# An antibody Fv on the strands and acidic loop of an LSM domain

The surface this antibody covers is a set of β-strands carrying aromatic and aliphatic side chains, bordered by a strongly acidic loop on one side and a lysine-bearing turn on the other. It belongs to an LSM domain protein from Eubacteriales.

Target sequence: MVNIWDFANSSIVKLRTIEGNEYKGKVVCVDDAEEDEEVTEDSITIDVKGKYIGFNQSEIEIIEEVK

Starting Fv: VH: QVQLPESGPRLVKPSETLSLTCSVSGESVTRRNIFWTWIRQHPGKGLEWIGNIFNGRVTSYSPSLKTRLTISIDTSKNQFYLRLNSATAADTAVYYCAREKGFYVGRIVMIFNMDVWGQGTTVTVSS VL: DIVMTQSPLSLPVTPGEPASISCRSSQSLVDPEDNNDLDWYLQKPGQSPQLLIYLASERFSGVPDRFSGSGSGTYFTLKISRVEAEDVGVYYCMQNLQVRLTFGQGTKVEIK

The two are predicted to dock like this:
Amino acid sequence: MVNIWDFANSSIVKLRTIEGNEYKGKVVCVDDAEEDEEVTEDSITIDVKGKYIGFNQSEIEIIEEVK
Amino acid sequence: QVQLPESGPRLVKPSETLSLTCSVSGESVTRRNIFWTWIRQHPGKGLEWIGNIFNGRVTSYSPSLKTRLTISIDTSKNQFYLRLNSATAADTAVYYCAREKGFYVGRIVMIFNMDVWGQGTTVTVSS
Amino acid sequence: DIVMTQSPLSLPVTPGEPASISCRSSQSLVDPEDNNDLDWYLQKPGQSPQLLIYLASERFSGVPDRFSGSGSGTYFTLKISRVEAEDVGVYYCMQNLQVRLTFGQGTKVEIK
Repeated sequence: MVNIWDFANSSIVKLRTIEGNEYKGKVVCVDDAEEDEEVTEDSITIDVKGKYIGFNQSEIEIIEEVK
Repeated sequence: QVQLPESGPRLVKPSETLSLTCSVSGESVTRRNIFWTWIRQHPGKGLEWIGNIFNGRVTSYSPSLKTRLTISIDTSKNQFYLRLNSATAADTAVYYCAREKGFYVGRIVMIFNMDVWGQGTTVTVSS
Repeated sequence: DIVMTQSPLSLPVTPGEPASISCRSSQSLVDPEDNNDLDWYLQKPGQSPQLLIYLASERFSGVPDRFSGSGSGTYFTLKISRVEAEDVGVYYCMQNLQVRLTFGQGTKVEIK
């Protein structure tokens, strides 16, 4: 099981979701779940060509840093 | 319920720093999936995005203003700020703060819209 | 930058008649999940802008159903089926496909 917090200081990552979709982008931030919110998991946000895309920890099959 | 009054000096001299405050009530300024956003409107003109701060810490700035612009946050006061250095008459405008709130329609792509706006504050840059 | 172009820039209307505003983007506003990332805002005289339509066609809470949005890709339309006096103001389209937001020039709707 990958831990998204290992990538909090990475520049660029490549990520594959559990559905098999792949994304590449600059790491924007990694965030904790919020107690009184609809978001119940930690998540990583990446910048894909100027758009922020967020991934919950459970949605990620593979994540790796790109040099 | 969420309110975003802007405040700051109405008159700024050329070369001085234009400084504005957005006071956030009804929500924490550090709440996830929110851009806290500054928009301005020159006299008789349309809306111009200035910049924002995402999740209370990640800033993005308009390229034309980037070298003079700082957006920051004070979590203890629940406020975010606009600072624009070296003001000129071209910076005369009405300045708005806005909440750009994220939501999902699908699974991973978040959609943002500016669902709450401040009332706007007019800043004149003049000798 | 994504350039947003509105037409017309001035739209005199007679109350009770329909109105239509177009918005064209310099590139597709379709996101990775096939949404059209386009909003419409109304700025009534002396007021802050207010959200009318998001995702090209979804009415924001409290917006009357005489307002409708349509379009996809690079061409979008806002329609008012029967204009009322309270509908005067400046209408802006805006792309939010990217973090850097860009607006159309605005369309001033006024009673003739």

All structures and binding outcomes here are computer predictions, and none has been measured. Residues are numbered sequentially along each chain, without an antibody numbering scheme. Each variant is built on, and compared with, the best design so far, called the working design.

## The acidic loop and its neighbouring strands

Heavy-chain R31K and R32H, both in CDR-H1, are together predicted to be neutral. The original R32 packs against target D31, E34 and V39 and hydrogen-bonds to the loop backbone and S43, whereas histidine keeps only the packing on D31. The new lysine forms a salt bridge with target E38, which may compensate. The starting design stays.

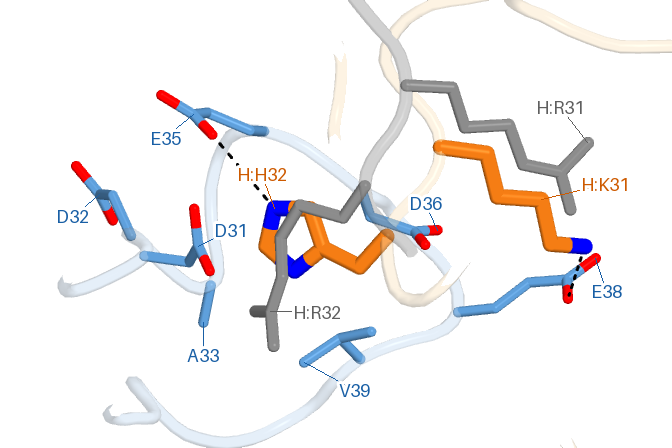
Heavy-chain R31K and R32H near target D31, D32 and E38, with old side chains gray, new ones orange and target residues blue. These views use one predicted model apiece and draw its polar contacts as dashes; the text goes by what most predictions agree on, which may be fewer bonds.

Heavy-chain R57L, in CDR-H2, is expected to hurt. Arginine pairs with target D31 and hydrogen-bonds to the backbone of V30. Leucine can do neither and only grazes D31, so this site appears to need a polar, positive partner.

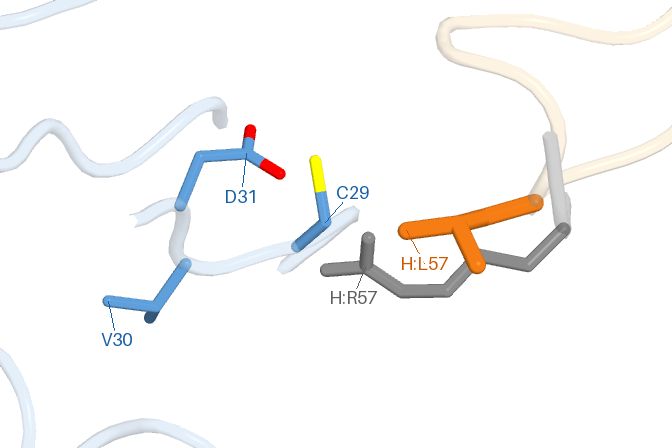
Heavy-chain R57L beside target C29, V30 and D31.

With heavy-chain R31T and V58M plus light-chain L97D, predicted affinity is lower. Threonine gives up a faint contact with target E34, methionine rests on V28 as valine did, and aspartate gains a salt bridge and a backbone hydrogen bond with K51. These contacts do not explain the loss.

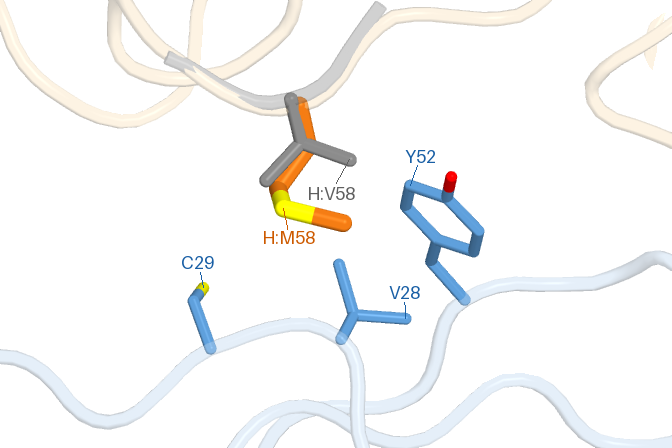
Heavy-chain V58M with target V28, C29 and Y52.

Heavy-chain F54L, in CDR-H2, is a predicted loss. Both side chains lie against target Y52, but a flat aromatic ring probably covers the tyrosine better than branched leucine does.

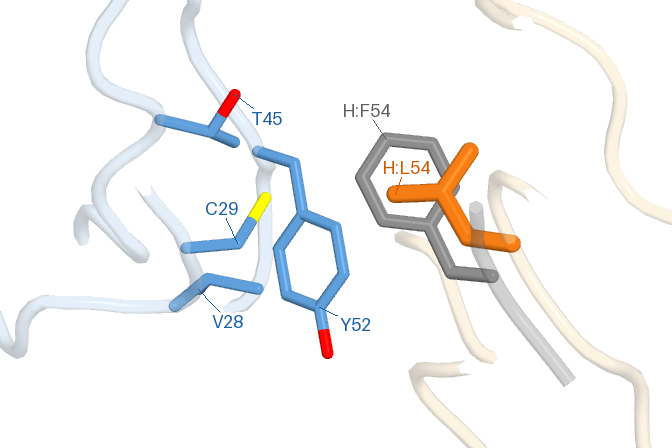
Heavy-chain F54L among target V28, C29, T45 and Y52.

## CDR-H3 and the charged borders

Heavy-chain R107G with light-chain D37I is predicted to be beneficial. The pair removes salt bridges to target E19 and K51, respectively, and neither new residue makes a steady contact. Elsewhere, heavy-chain S60 gains a hydrogen bond to target Y52, V109 packs against I53, and the M110 backbone bonds to K51. Glycine may let CDR-H3 settle closer to the strand, though neither substitution is tested alone. Both enter the working design.

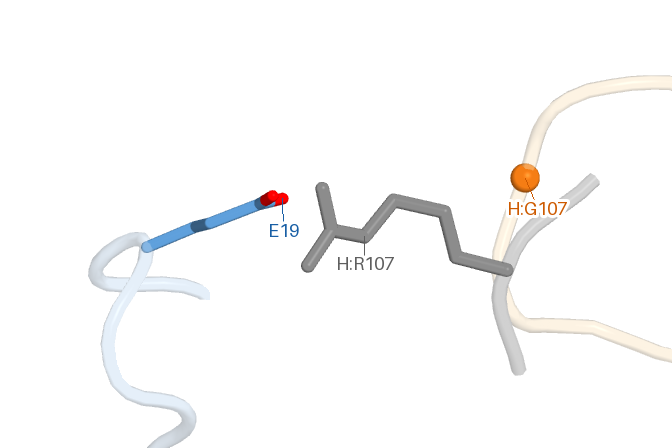
Heavy-chain R107G near target E19.

Heavy-chain R31K alone leaves predicted affinity about the same. Arginine here bridges to target D36 and E38, while lysine just brushes E34. These pairings seem to add little, perhaps because they are exposed to water, and arginine stays.

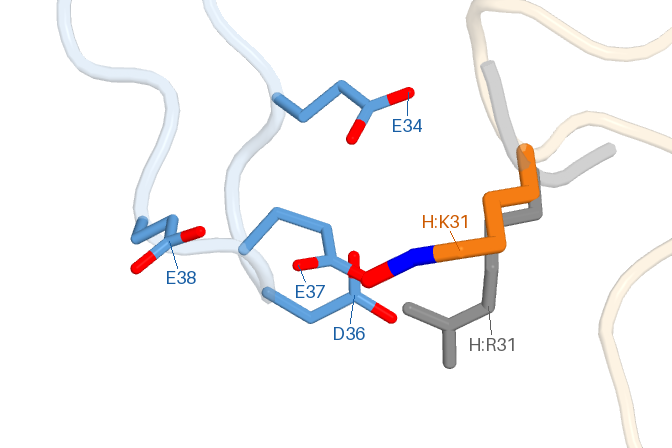
Heavy-chain R31K facing target E34, D36, E37 and E38.

Combining heavy-chain N33Y and I108L with light-chain L97G is expected to hurt. Tyrosine reaches further than asparagine, bonding to target S43 and lying against G54. However, leucine loses the isoleucine's packing on target F55, and heavy-chain R32 lets go of E34. Glycine, like the leucine it replaces, only skims target G50 and K51. The lost packing is a plausible cause, but it is not isolated.

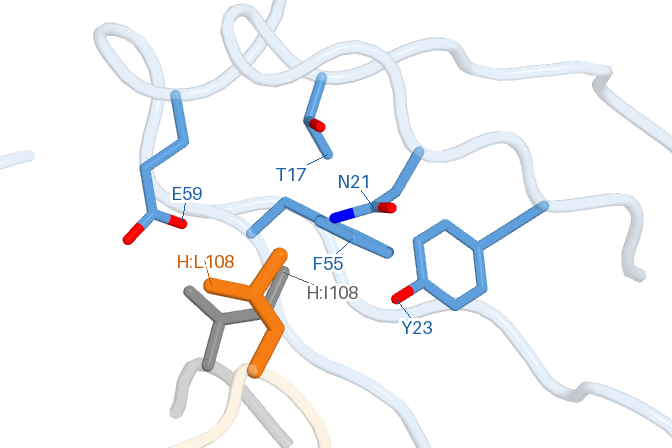
Heavy-chain I108L with target T17, Y23, F55 and E59.

Heavy-chain N55D, in CDR-H2, brings a large predicted loss. Asparagine hydrogen-bonds to target D31, whereas aspartate puts a negative charge beside it. Heavy-chain R32 also loses its salt bridge to E34. Because the two side chains are almost the same shape, repulsion is the likely explanation.

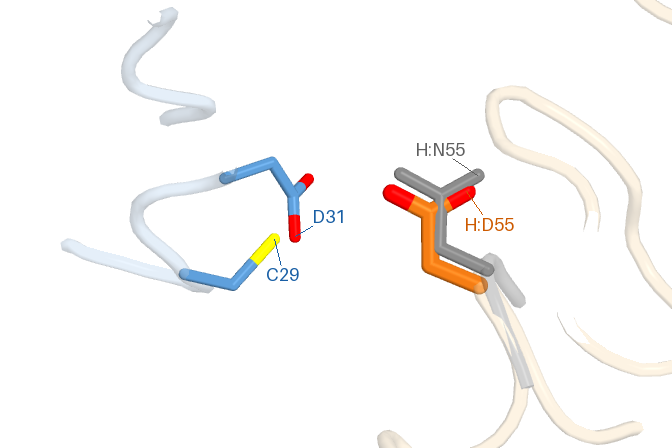
Heavy-chain N55D next to target C29 and D31.

Heavy-chain T30N, R32Y and R57W are together predicted to be strongly deleterious. No reliable bound arrangement emerges, so new contacts cannot be described. The threonine was peripheral, but the arginines held target D31, E34 and the nearby backbone, and replacing both with uncharged rings probably undoes that grip.

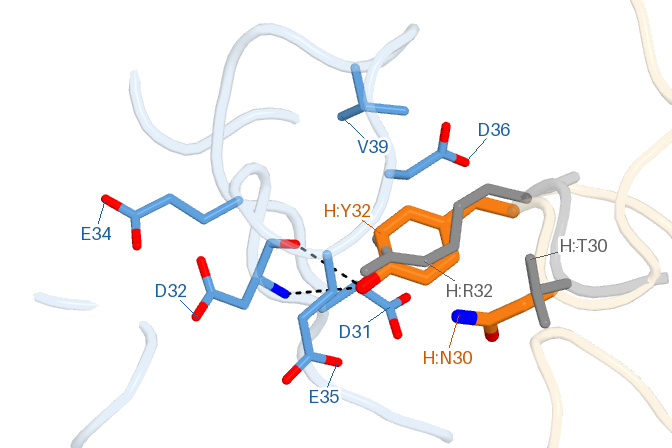
Heavy-chain T30N and R32Y by target D31, D32, E34 and V39.

Light-chain L97W, in CDR-L3, lowers predicted affinity. Tryptophan packs against target K51, which leucine hardly reached, but hydrogen bonds from heavy-chain R32, S60 and M110 disappear. The bulky ring may gain its own contact by displacing others.

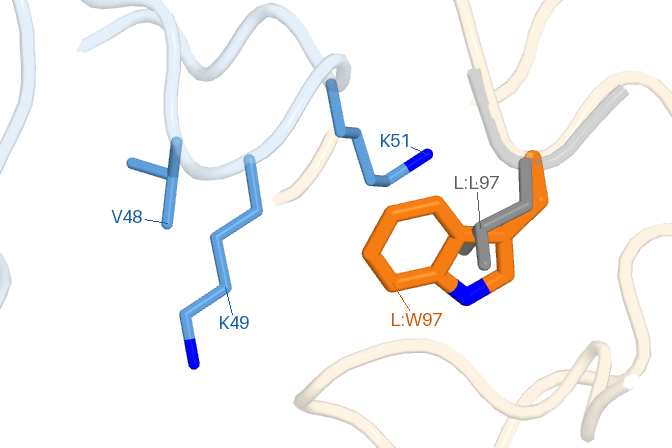
Light-chain L97W beside target V48, K49 and K51.

## CDR-L1 and the strand from K51 to N56

Light-chain E33R, in CDR-L1, is a predicted gain. Glutamate had no steady contact, and arginine only brushes target Y23. The main changes are in CDR-H3: heavy-chain V109 loses its packing on target K51 and I53, while Y104 and the G107 backbone gain hydrogen bonds to N56. The effect looks indirect, perhaps helped by a more positive charge facing an acidic target. The arginine is carried forward.

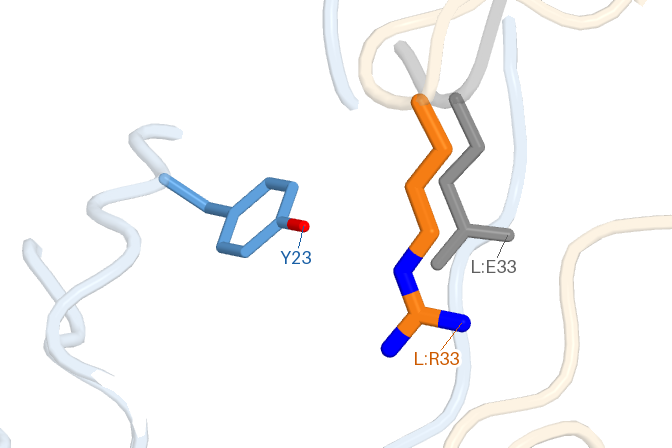
Light-chain E33R near target Y23.

In this setting, heavy-chain R31K is again predicted to be neutral. Now lysine bridges to target D36 and E38, while arginine only grazes E34 and E37. Salt bridges at this position thus come and go with little consequence, and the working design is unchanged.

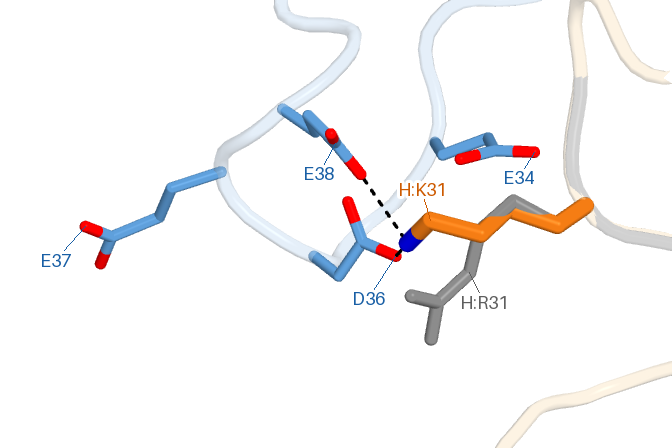
Heavy-chain R31K alongside target E34, D36, E37 and E38.

When heavy-chain R31K is joined by light-chain I37D, predicted affinity is much lower. The lysine sits loosely by target E34. Aspartate restores the salt bridge to K51, which isoleucine only skimmed, but heavy-chain Y104 and G107 lose their hold on N56. Since R31K alone is neutral, suspicion falls on I37D in this context, or on the pairing.

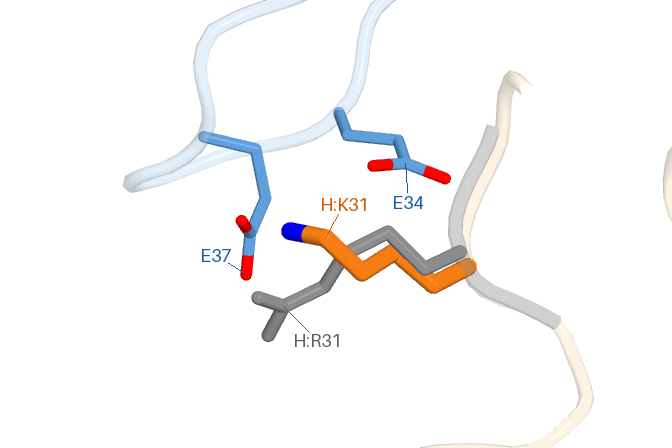
Heavy-chain R31K with target E34 and E37.

Heavy-chain G106S and I108W, both in CDR-H3, are expected to hurt badly. Serine loses the glycine's slight contact with target E59. Isoleucine packed against both F55 and E59, but tryptophan keeps only E59, and the contacts with N56 vanish too. Added bulk at either position may stop the loop from lying along the strand.

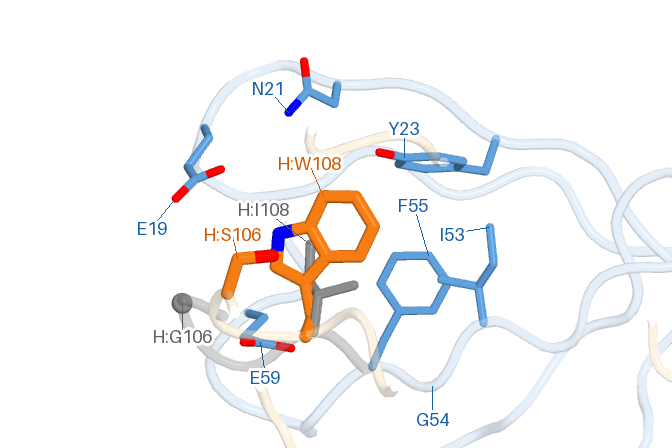
Heavy-chain G106S and I108W near target Y23, I53, F55 and E59.

## The middle of the strand surface and its flanks

Heavy-chain N33F and I111H with light-chain I37D are expected to help. Asparagine scarcely reached target V39, whereas phenylalanine packs against S43 and G54, small residues that leave room for a ring. Neither residue at heavy-chain 111 makes a steady contact. Aspartate again pairs with target K51, but this time the N56 contacts survive and the heavy-chain G107 backbone gains a bond to E59. The effect of I37D therefore seems to depend on its company. No single substitution can take the credit, and all three join the working design.

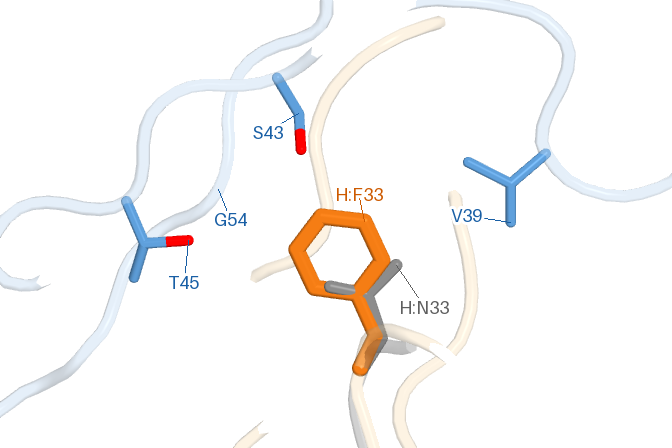
Heavy-chain N33F among target V39, S43, T45 and G54.

Heavy-chain N55R with light-chain R33W gives a large predicted loss. Arginine replaces the hydrogen bond to target D31 with a salt bridge and packs against C29. Tryptophan turns a light touch on Y23 into a hydrogen bond and packing on Y23, K51 and I53. Meanwhile, heavy-chain R31 and R32 lose bonds to target E34 and D32. The larger residues may shift the Fv against the acidic loop, though the contacts do not clearly account for so large a drop.

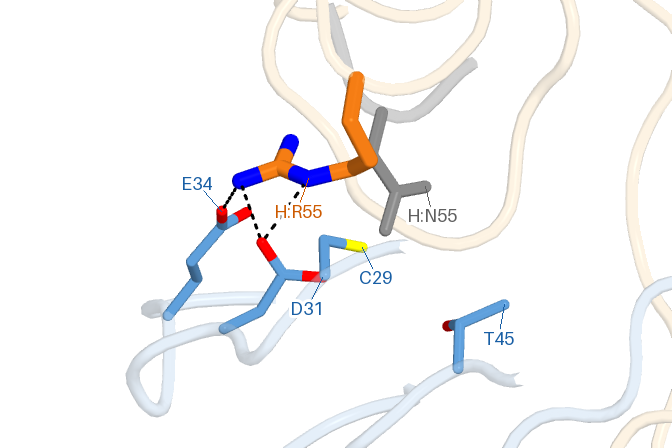
Heavy-chain N55R with target C29, D31, E34 and T45.

For heavy-chain F54I and G107D with light-chain D37R, predicted affinity falls sharply, and the complex cannot be modelled with confidence. The old residues suggest possible reasons. Phenylalanine covered target C29, T45 and Y52. Glycine bonded through its backbone to N56 and E59, where aspartate would add both bulk and like charge. The light-chain aspartate paired with target K51, which arginine would be expected to repel.

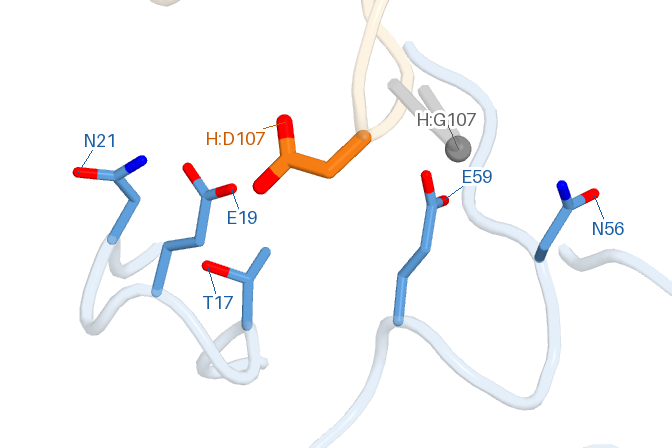
Heavy-chain G107D near target E19, N56 and E59.

## What this surface asks of a binder

The best design overall carries heavy-chain N33F, R107G and I111H and light-chain E33R, with light-chain D37 back as it began. Its interface is modelled with confidence, and its predicted affinity is far higher than that of the starting Fv.

Final Fv: VH: QVQLPESGPRLVKPSETLSLTCSVSGESVTRRFIFWTWIRQHPGKGLEWIGNIFNGRVTSYSPSLKTRLTISIDTSKNQFYLRLNSATAADTAVYYCAREKGFYVGGIVMHFNMDVWGQGTTVTVSS VL: DIVMTQSPLSLPVTPGEPASISCRSSQSLVDPRDNNDLDWYLQKPGQSPQLLIYLASERFSGVPDRFSGSGSGTYFTLKISRVEAEDVGVYYCMQNLQVRLTFGQGTKVEIK

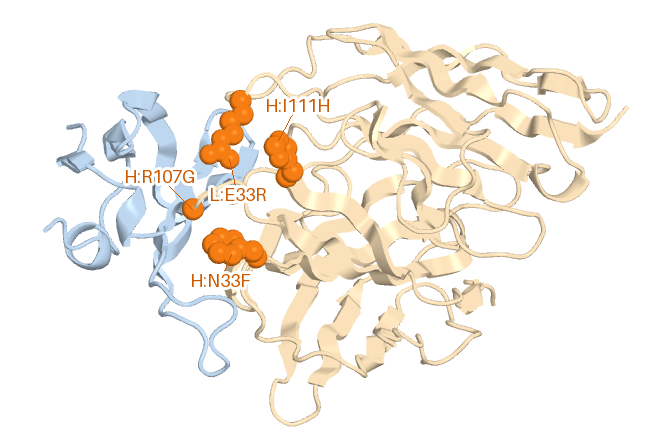
The whole final complex, with the target pale blue, the binder pale orange and side chains that differ from the start as orange spheres.

Around target D31 and the acidic loop, the predictions favor positive charge and hydrogen-bond donors: arginine at heavy-chain 57 and compact, neutral asparagine at 55. Heavy-chain R32 contacts this loop extensively, although histidine is tolerated alongside R31K. Heavy-chain 31 accepts arginine or lysine.

Across the strands, they favor an aromatic ring at heavy-chain 54 against target Y52. The best design also has a ring at heavy-chain 33 over target S43 and G54, and isoleucine at 108 on F55. Glycine at heavy-chain 107 appears to suit a CDR-H3 that bonds backbone to backbone with target G54 and N56. On the light chain, arginine is preferred to glutamate at 33, while the value of D37 against target K51 depends on context.

The predictions argue against negative charge beside target D31, against removing the arginine that pairs with it, and against bulk at light-chain 97 or near heavy-chain 106 to 108. A new salt bridge or a larger ring is not enough in itself to raise predicted affinity, especially when contacts with target N56 or the acidic loop are lost along the way.